Minibinder variants against a glycyl-radical enzyme activating protein

The starting design was a helical minibinder of 63 residues, set against a glycyl-radical enzyme activating protein from Candidatus Hydrogenedentes. All structures and binding changes here came from computation, and none was measured.

Target sequence: MLTPATPWSEPPGGGADTPSGVVFDIQRMCVHDGPGIRTVVFLKGCPLRCAWCHNPEGMDPRPQLLYHAAACVQCGKCAEVCPEGAHLFDSETGHLLDRSRCRACFACVDACCAGALTRAGRTMTVAEVMAEALRDKPFYDATGGGITLSGGEPLAQPEFARALLAAARGAGVHTCVETSCAVPWAVLQGVLPVTDLFLADLKETDPALHKHHTGRGNRRILANLRALDRAGAALVLRCPLVPGATLRDDHLAAVAALVKSLNRPPEVHIMAYHPGGLAKREKIGGAPPSPPPPGKPMNWQEAEAAAERLRRLGVGRVRAV

Starting design: MEEKVREKVYKIYKEEDEGYDSDDWYELLKRIVEKQTEIFENLTYELLKEFFKFLKKQNKRRR

This is the structural model for those sequences.
Amino acid sequence: MLTPATPWSEPPGGGADTPSGVVFDIQRMCVHDGPGIRTVVFLKGCPLRCAWCHNPEGMDPRPQLLYHAAACVQCGKCAEVCPEGAHLFDSETGHLLDRSRCRACFACVDACCAGALTRAGRTMTVAEVMAEALRDKPFYDATGGGITLSGGEPLAQPEFARALLAAARGAGVHTCVETSCAVPWAVLQGVLPVTDLFLADLKETDPALHKHHTGRGNRRILANLRALDRAGAALVLRCPLVPGATLRDDHLAAVAALVKSLNRPPEVHIMAYHPGGLAKREKIGGAPPSPPPPGKPMNWQEAEAAAERLRRLGVGRVRAV
Amino acid sequence: MEEKVREKVYKIYKEEDEGYDSDDWYELLKRIVEKQTEIFENLTYELLKEFFKFLKKQNKRRR
Repeated sequence: MLTPATPWSEPPGGGADTPSGVVFDIQRMCVHDGPGIRTVVFLKGCPLRCAWCHNPEGMDPRPQLLYHAAACVQCGKCAEVCPEGAHLFDSETGHLLDRSRCRACFACVDACCAGALTRAGRTMTVAEVMAEALRDKPFYDATGGGITLSGGEPLAQPEFARALLAAARGAGVHTCVETSCAVPWAVLQGVLPVTDLFLADLKETDPALHKHHTGRGNRRILANLRALDRAGAALVLRCPLVPGATLRDDHLAAVAALVKSLNRPPEVHIMAYHPGGLAKREKIGGAPPSPPPPGKPMNWQEAEAAAERLRRLGVGRVRAV
Repeated sequence: MEEKVREKVYKIYKEEDEGYDSDDWYELLKRIVEKQTEIFENLTYELLKEFFKFLKKQNKRRR
């Protein structure tokens, strides 16, 4: 292991010894994913299968082929280059992607001139991610911004996430992690020293409904939230509000009770539902969620009413986002 | 909205306006700044100008 305080010089270990991870997006100039202006790094992999997920391409840990049928110009180049015959062109049905034949080599992405075929996920080193993130450091310095890890669950790649957060802190960049907390406590504990702010999700307070909507119960999540609070971590609690699922008085009351029970009650963000994940699910070719989430965004007045409900229940800092 | 922030936004809008949809673009910029005033209070003019160029480019591409 590196000795503490080793200046600049990193031990030799490029490639095989240096953590790398699967990143599916890097978004610049974000203002909604933690304080200030931030770069958000989206990591593949997630233990949850939330019906309302906005980033469903983050669920599978592997790089995925995305197909946007509406953009296809029917040129056939993808069929010419695919070694597995996954792209079929039929005079009656047009372009069909047989994903059971796809081995995710992405040759078709390179061949597609129309941008109808793209990839979600590529392997990146910490150095490559930091090179992108540091380009915006003047914005971070001016606004209290920095880097936010998000995705699916960034802590599903714990070694890469920890190394990336450590590198950002070493460069004087503020660090945030957006997390479901659906990971072993040891993983969260391992990133505590390198995380300035946790944007922690509280998706559903009823354990049976949490399992129904996300595929997992919430016992570990709640225990981890309390453990982060006991450890003195800076927290923002993010509560997705989805009509037909979490938009319920009993859920809001339970959120308020949890917040008030913490040693340092966090700011609460009510995350108003947007259906952006539905289009992405179509592009990745997975089964639609059942039951499907709503097709239209949550009304702003509903989101603000929920925030006001929490204020009346004694949550001191809450806003709809 | 802080009047000083509004003045900076208006100045940049006038300098960066290259199209016939200038009133719509000004209203979009105004809404962005009003929602996030604390962020923009701390940006220098040059950084705010760069941020606007990024948003203008992203808006032209429309997702």

The binder lay across a largely nonpolar patch, formed by target loop residues Arg28, Met29, Val31, Gly36 and Ile37 and target helix residues Pro138, Phe139, Ala142 and Thr143. It made contact through Ile39 in helix 3, the flanking loop residues Gln36 and Leu43, and Leu47, Glu50, Phe51 and Phe54 in helix 4. Mutations below always refer to the binder.

Variant 1. N42K+F51Y+Q58E. Asn42 had grazed the target's Ala142, Phe51 had rested against its Met29, Val31, Ile37 and Phe139, and Gln58 had no lasting contact. Computed binding fell sharply from that of the starting design. No reliable pose emerged, so the effects of the added hydroxyl and the two new charges could not be separated.

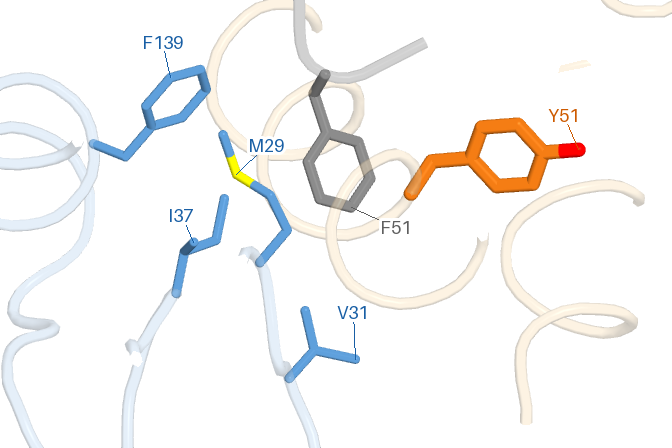
F51Y overlaid on the earlier pose, with the old side chain gray, the new one orange, and target Met29, Val31, Ile37 and Phe139 blue. Dashes in these pictures mark polar contacts in a single prediction; the text goes by what most predictions agree on, which may be fewer bonds.

Variant 2. N42H+E50D+F51V+F54Y. Besides positions 42 and 51, this changed Glu50, which leaned on target Phe139, and Phe54, which covered target Arg28 and Met29. It was a much poorer predicted binder than the start and could not be placed with confidence. Valine may have left a hollow where the ring at 51 had been, though the other mutations could have contributed.

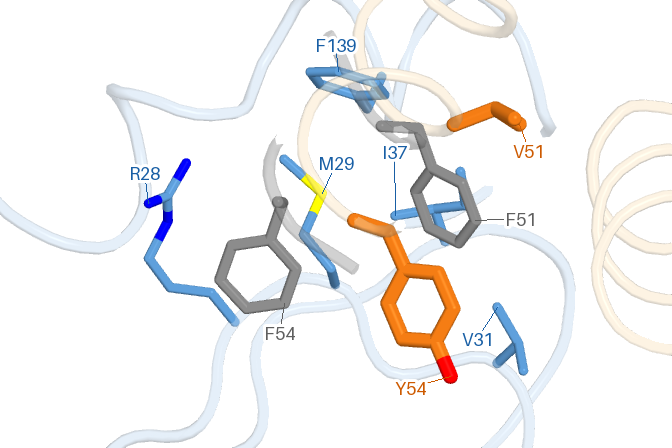
F51V and F54Y overlaid on the earlier pose, with target Arg28, Met29, Val31, Ile37 and Phe139.

Variant 3. N42Q+L43I. Asn42 sat at the edge of the site, while Leu43 touched target Ile37 and Thr143. Computed binding dropped far below the start, and the pose became uncertain. Isoleucine is as nonpolar as leucine but branches closer to the backbone, which may have suited this loop badly.

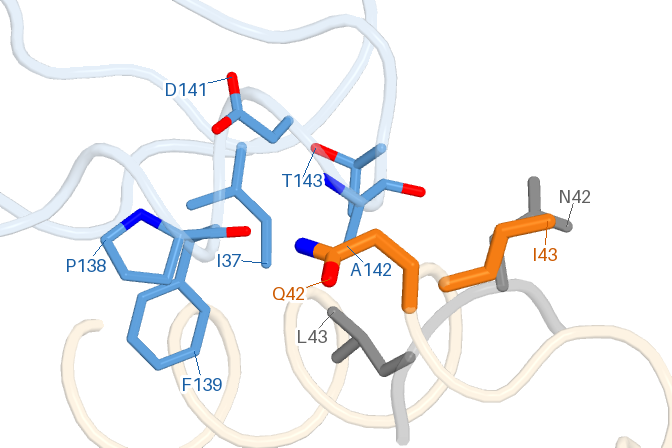
L43I and N42Q overlaid on the earlier pose, near target Ile37, Phe139, Ala142 and Thr143.

Variant 4. Q36N+F51Y. Gln36 had touched target Val31, and Phe51 had sat among Met29, Val31, Ile37 and Phe139. Computed binding went up, making this the best design so far. Asn36 still reached Val31. Tyr51 lost that contact but kept the others and formed a hydrogen bond to the backbone of Met29. A ring that retained nonpolar packing while adding a polar anchor plausibly helped, although Q36N may have shared the credit.

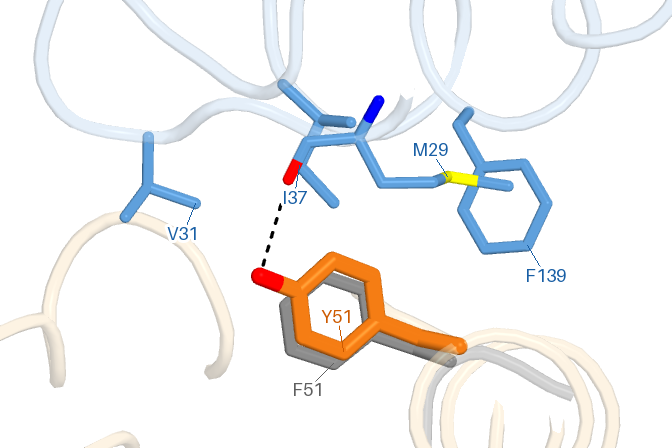
F51Y among target Met29, Val31, Ile37 and Phe139.

Variant 5. L47Y+F54L. Leu47 had lain against target Pro138 and Phe139, and Phe54 against Arg28 and Met29. The result was a poorer predicted binder than variant 4. Tyr47 kept Pro138 but exchanged Phe139 for Ala142. Leu54 held the old contacts and added Phe139, while the binder's Gln58 gained a hydrogen bond to the backbone of target Arg28. These gains may have been outweighed by a looser fit at 47 or the loss of the broad ring at 54.

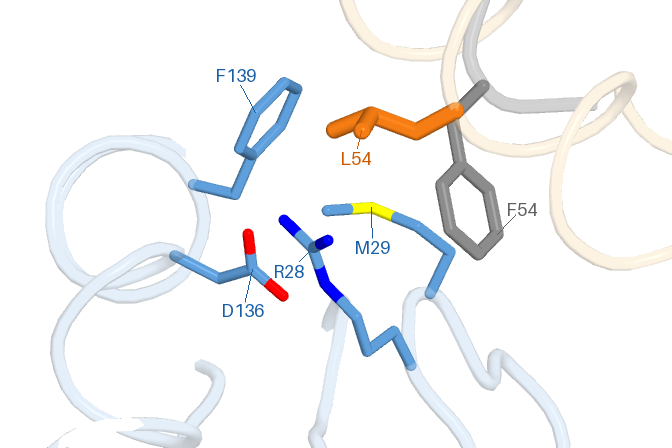
F54L with target Arg28, Met29, Asp136 and Phe139.

Variant 6. N36Y+Y51T. Asn36 had touched target Val31, and Tyr51 had supplied both packing and the hydrogen bond to Met29. Against variant 4, computed binding went down steeply, with no dependable pose. Threonine has a hydroxyl but is probably too short to fill the space left by the ring. The bulkier residue at 36 may also have interfered.

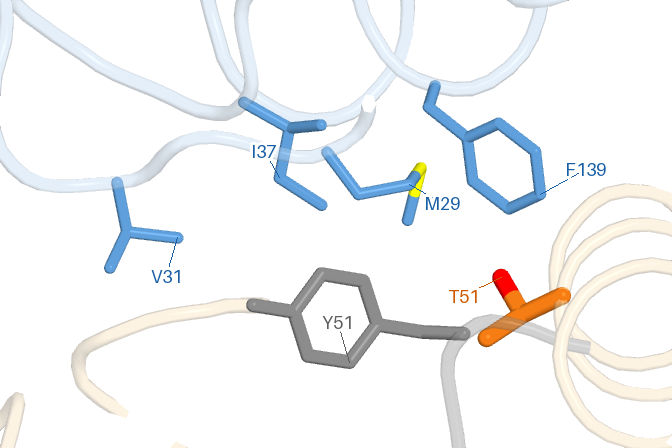
Y51T with target Met29, Val31, Ile37 and Phe139.

Variant 7. E2D+E18G+Y26W+N42K. Glu2, Glu18 and Tyr26 had no persistent contact with the target, and Asn42 only brushed its Ala142. This was a better predicted binder and replaced variant 4 as the best design so far. Lys42 now lay against target Thr143, perhaps because its long hydrocarbon stem reached farther than asparagine could. The other new residues stayed off the target but may have acted through the fold. With N42K and F51Y both now accommodated, Q58E became the likeliest problem in variant 1, though the surrounding sequence differed.

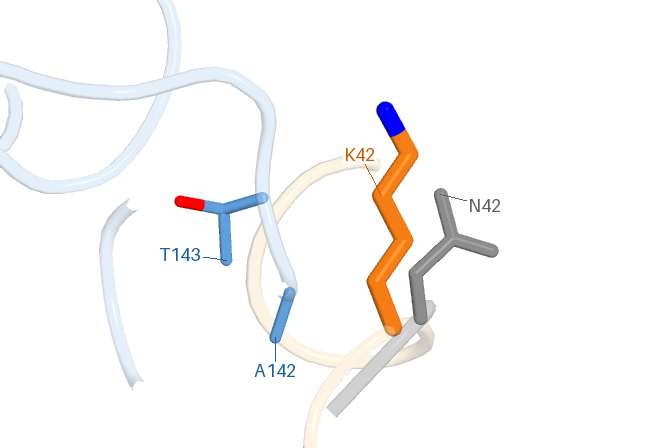
N42K beside target Ala142 and Thr143.

Variant 8. I12L+W25L+N59Y. These positions, in helices 1, 2 and 4, had no steady contact with the target. Computed binding rose over variant 7, and all three mutations were carried forward in the best design so far. None of the new side chains engaged the target either, so the contacts did not explain the gain. Altered packing within the binder was one possibility.

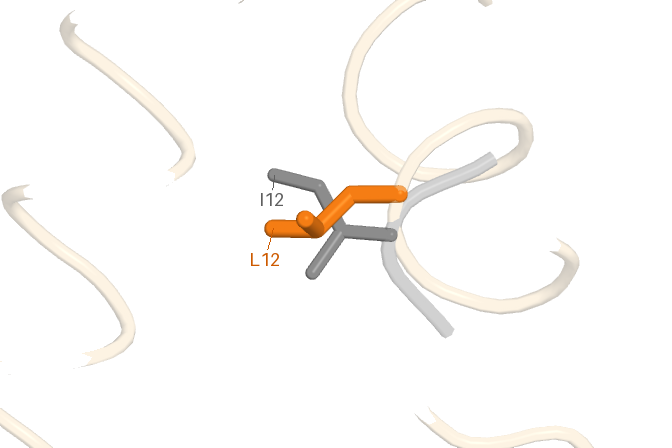
I12L, with no target residue near enough to draw.

Variant 9. D21I+L55Q. Neither Asp21, in a loop, nor Leu55, in helix 4, had been in regular contact with the target. The pair made a far poorer predicted binder than variant 8, lacking a credible pose. The cause was presumably indirect, since one mutation put a nonpolar group in a loop and the other put a polar one next to the binder's Phe54.

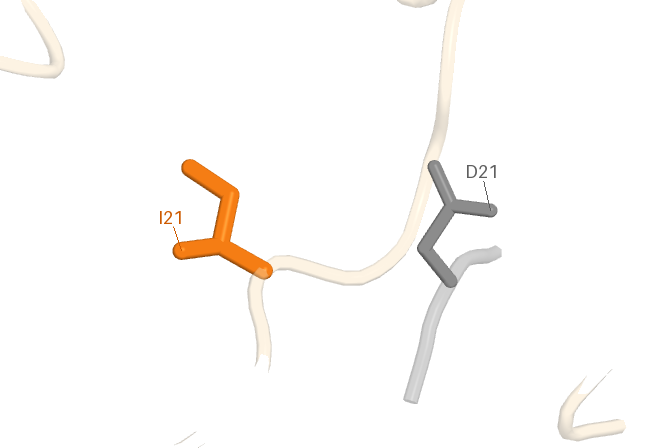
D21I overlaid on the earlier pose, with no target residue in drawing range.

Variant 10. K30R+L55Q. Lys30, in helix 2, had made no lasting target contact, and nor had Leu55. Computed binding fell well below variant 8, and no placement was convincing. Because K30R preserved the charge and L55Q was shared with variant 9, losing Leu55 was the likelier cause. That leucine may have braced helix 4 against the rest of the binder.

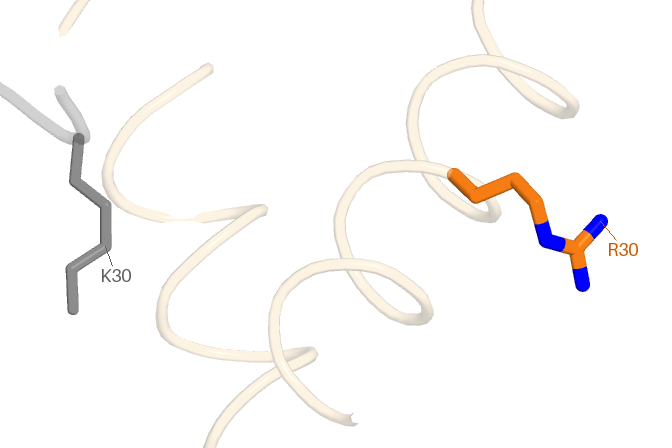
K30R overlaid on the earlier pose, with no target residue close enough to show.

Variant 11. K49R+E50A+K60E. Of these helix 4 residues, only Glu50 had consistently touched the target, at Phe139. Computed binding stayed about level, and variant 8 remained the best design so far. Ala50 still met Phe139, while Arg49 and Glu60 made no steady contact. This suggested that the part of residue 50 nearest the backbone was enough and that its carboxylate was dispensable.

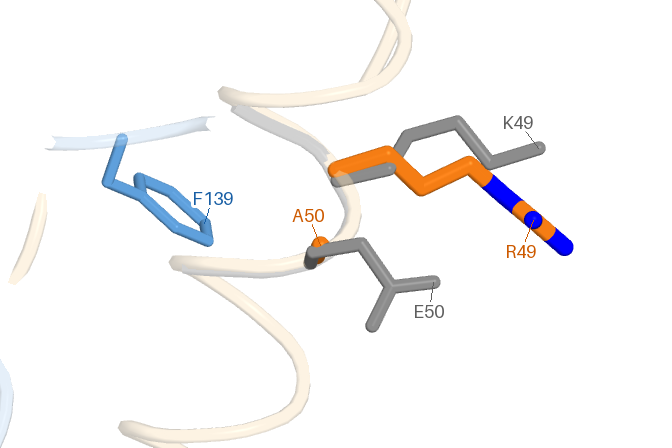
E50A and K49R, with target Phe139.

Variant 12. I39H+L47R+F54S. Ile39 had nestled against target Val31, Gly36, Ile37 and Thr143, Leu47 against Pro138 and Phe139, and Phe54 against Arg28 and Met29. A large drop in computed binding from variant 8 followed, and the pose was unresolved. Polar or charged replacements probably stripped away much of the hydrophobic packing, although the share of each was unknown.

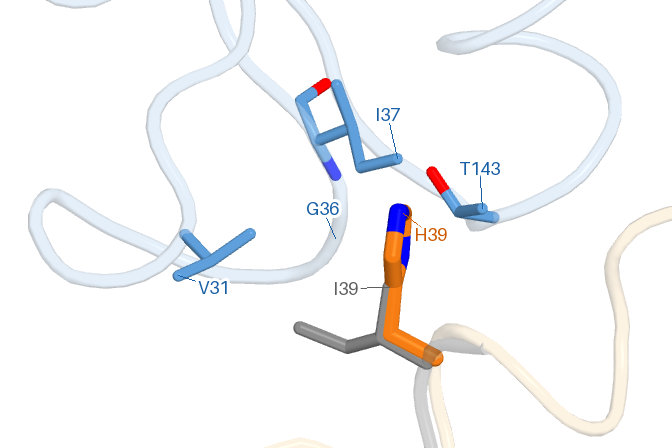
I39H overlaid on the earlier pose, among target Val31, Gly36, Ile37 and Thr143.

Variant 13. N36S+I39A+L43I+L47F. Asn36 and Ile39 had both touched target Val31, with Ile39 also reaching Gly36, Ile37 and Thr143. Leu43 by now bridged Ile37, Phe139 and Thr143, and Leu47 lay on Pro138 and Phe139. This was a much poorer predicted binder than variant 8, with no trustworthy pose. Positions 39, 43 and 47 all stayed nonpolar, which hinted that size and shape mattered too.

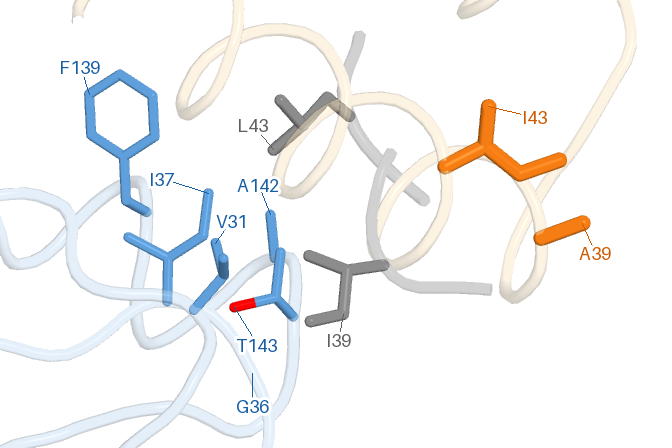
I39A and L43I overlaid on the earlier pose, near target Val31, Gly36, Ile37, Phe139 and Thr143.

Variant 14. N36Y+L43I+L47H+E50Q. Asn36 had met target Val31, while Leu43, Leu47 and Glu50 had clustered around target Phe139. Relative to variant 8, computed binding went down heavily, and no firm pose was found. N36Y and L43I had each appeared in earlier large losses, though never alone. Histidine at 47 may also have been too polar for Pro138 and Phe139.

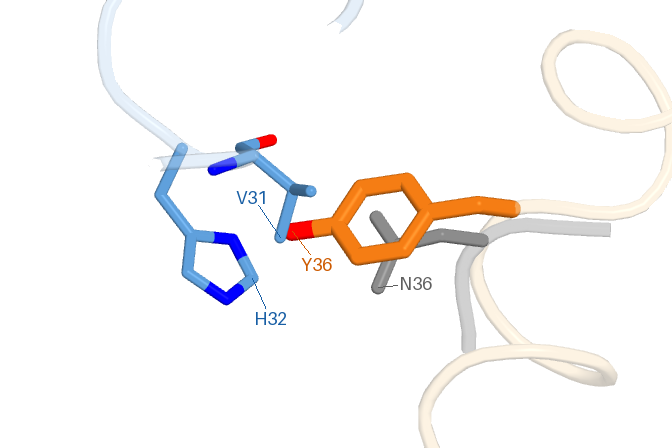
N36Y overlaid on the earlier pose, beside target Val31 and His32.

Variant 15. F40H+L43M+L47Q+E50D. Phe40 had rested on target Val31, and the other three residues had all touched target Phe139. The variant was a far poorer predicted binder than variant 8 and had no well-defined pose. More polar side chains at 40 and 47 probably matched this surface badly, and the flexible methionine may not have reproduced the fit of Leu43.

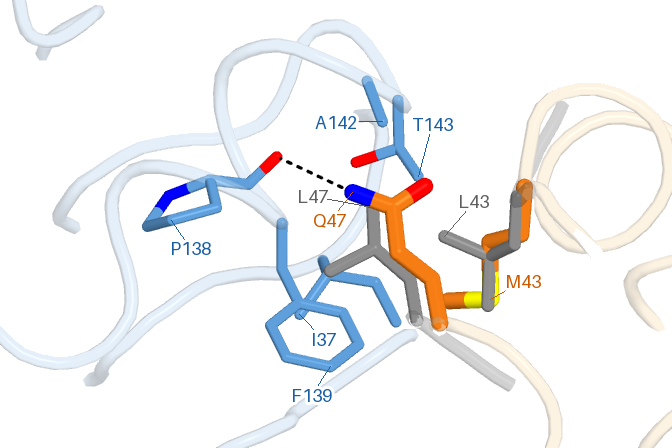
L43M and L47Q with target Ile37, Pro138, Phe139, Ala142 and Thr143.

The best design overall was variant 8, which differed from the start by E2D+I12L+E18G+W25L+Y26W+Q36N+N42K+F51Y+N59Y. It was a far better predicted binder than the starting design, with a confidently modelled interface.

Final design: MDEKVREKVYKLYKEEDGGYDSDDLWELLKRIVEKNTEIFEKLTYELLKEYFKFLKKQYKRRR

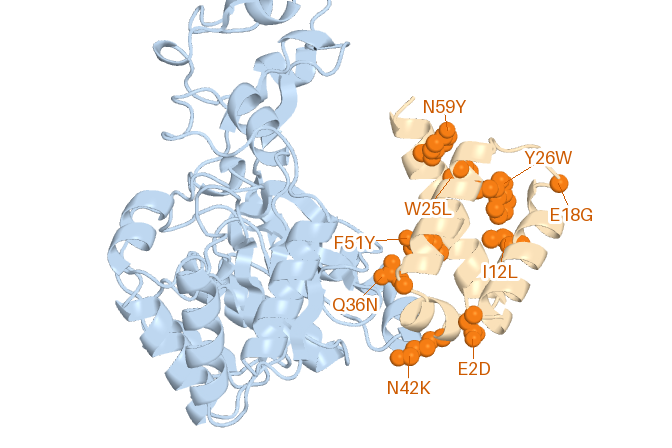
The final complex, with the target pale blue, the binder pale orange, and side chains that differ from the start as orange spheres.

For this target, the predictions favored close nonpolar packing. The binder's Ile39 covered target Val31, Gly36, Ile37 and Thr143, Leu43 joined Ile37 to Phe139 and Thr143, and Leu47 lay on Pro138 and Phe139. Aromatic rings completed the face, with Phe40 on Val31, Tyr51 on Met29 and Phe139, and Phe54 on Arg28 and Met29. The hydrogen bond from Tyr51 seen in variant 4 was not evident in the final model, so the case for a ring there was firmer than that for its hydroxyl. At the rim, the predictions favored a compact Asn36 on Val31 and a long Lys42 on Thr143, while position 50 tolerated alanine.

Changes to avoid, according to the predictions, were small side chains at 51, smaller or polar ones at 39 and 54, any of the tested replacements for Leu43 or Leu47, tyrosine at 36, and glutamine in place of the non-contacting Leu55. Every variant carried several mutations, so each of these preferences remained an inference.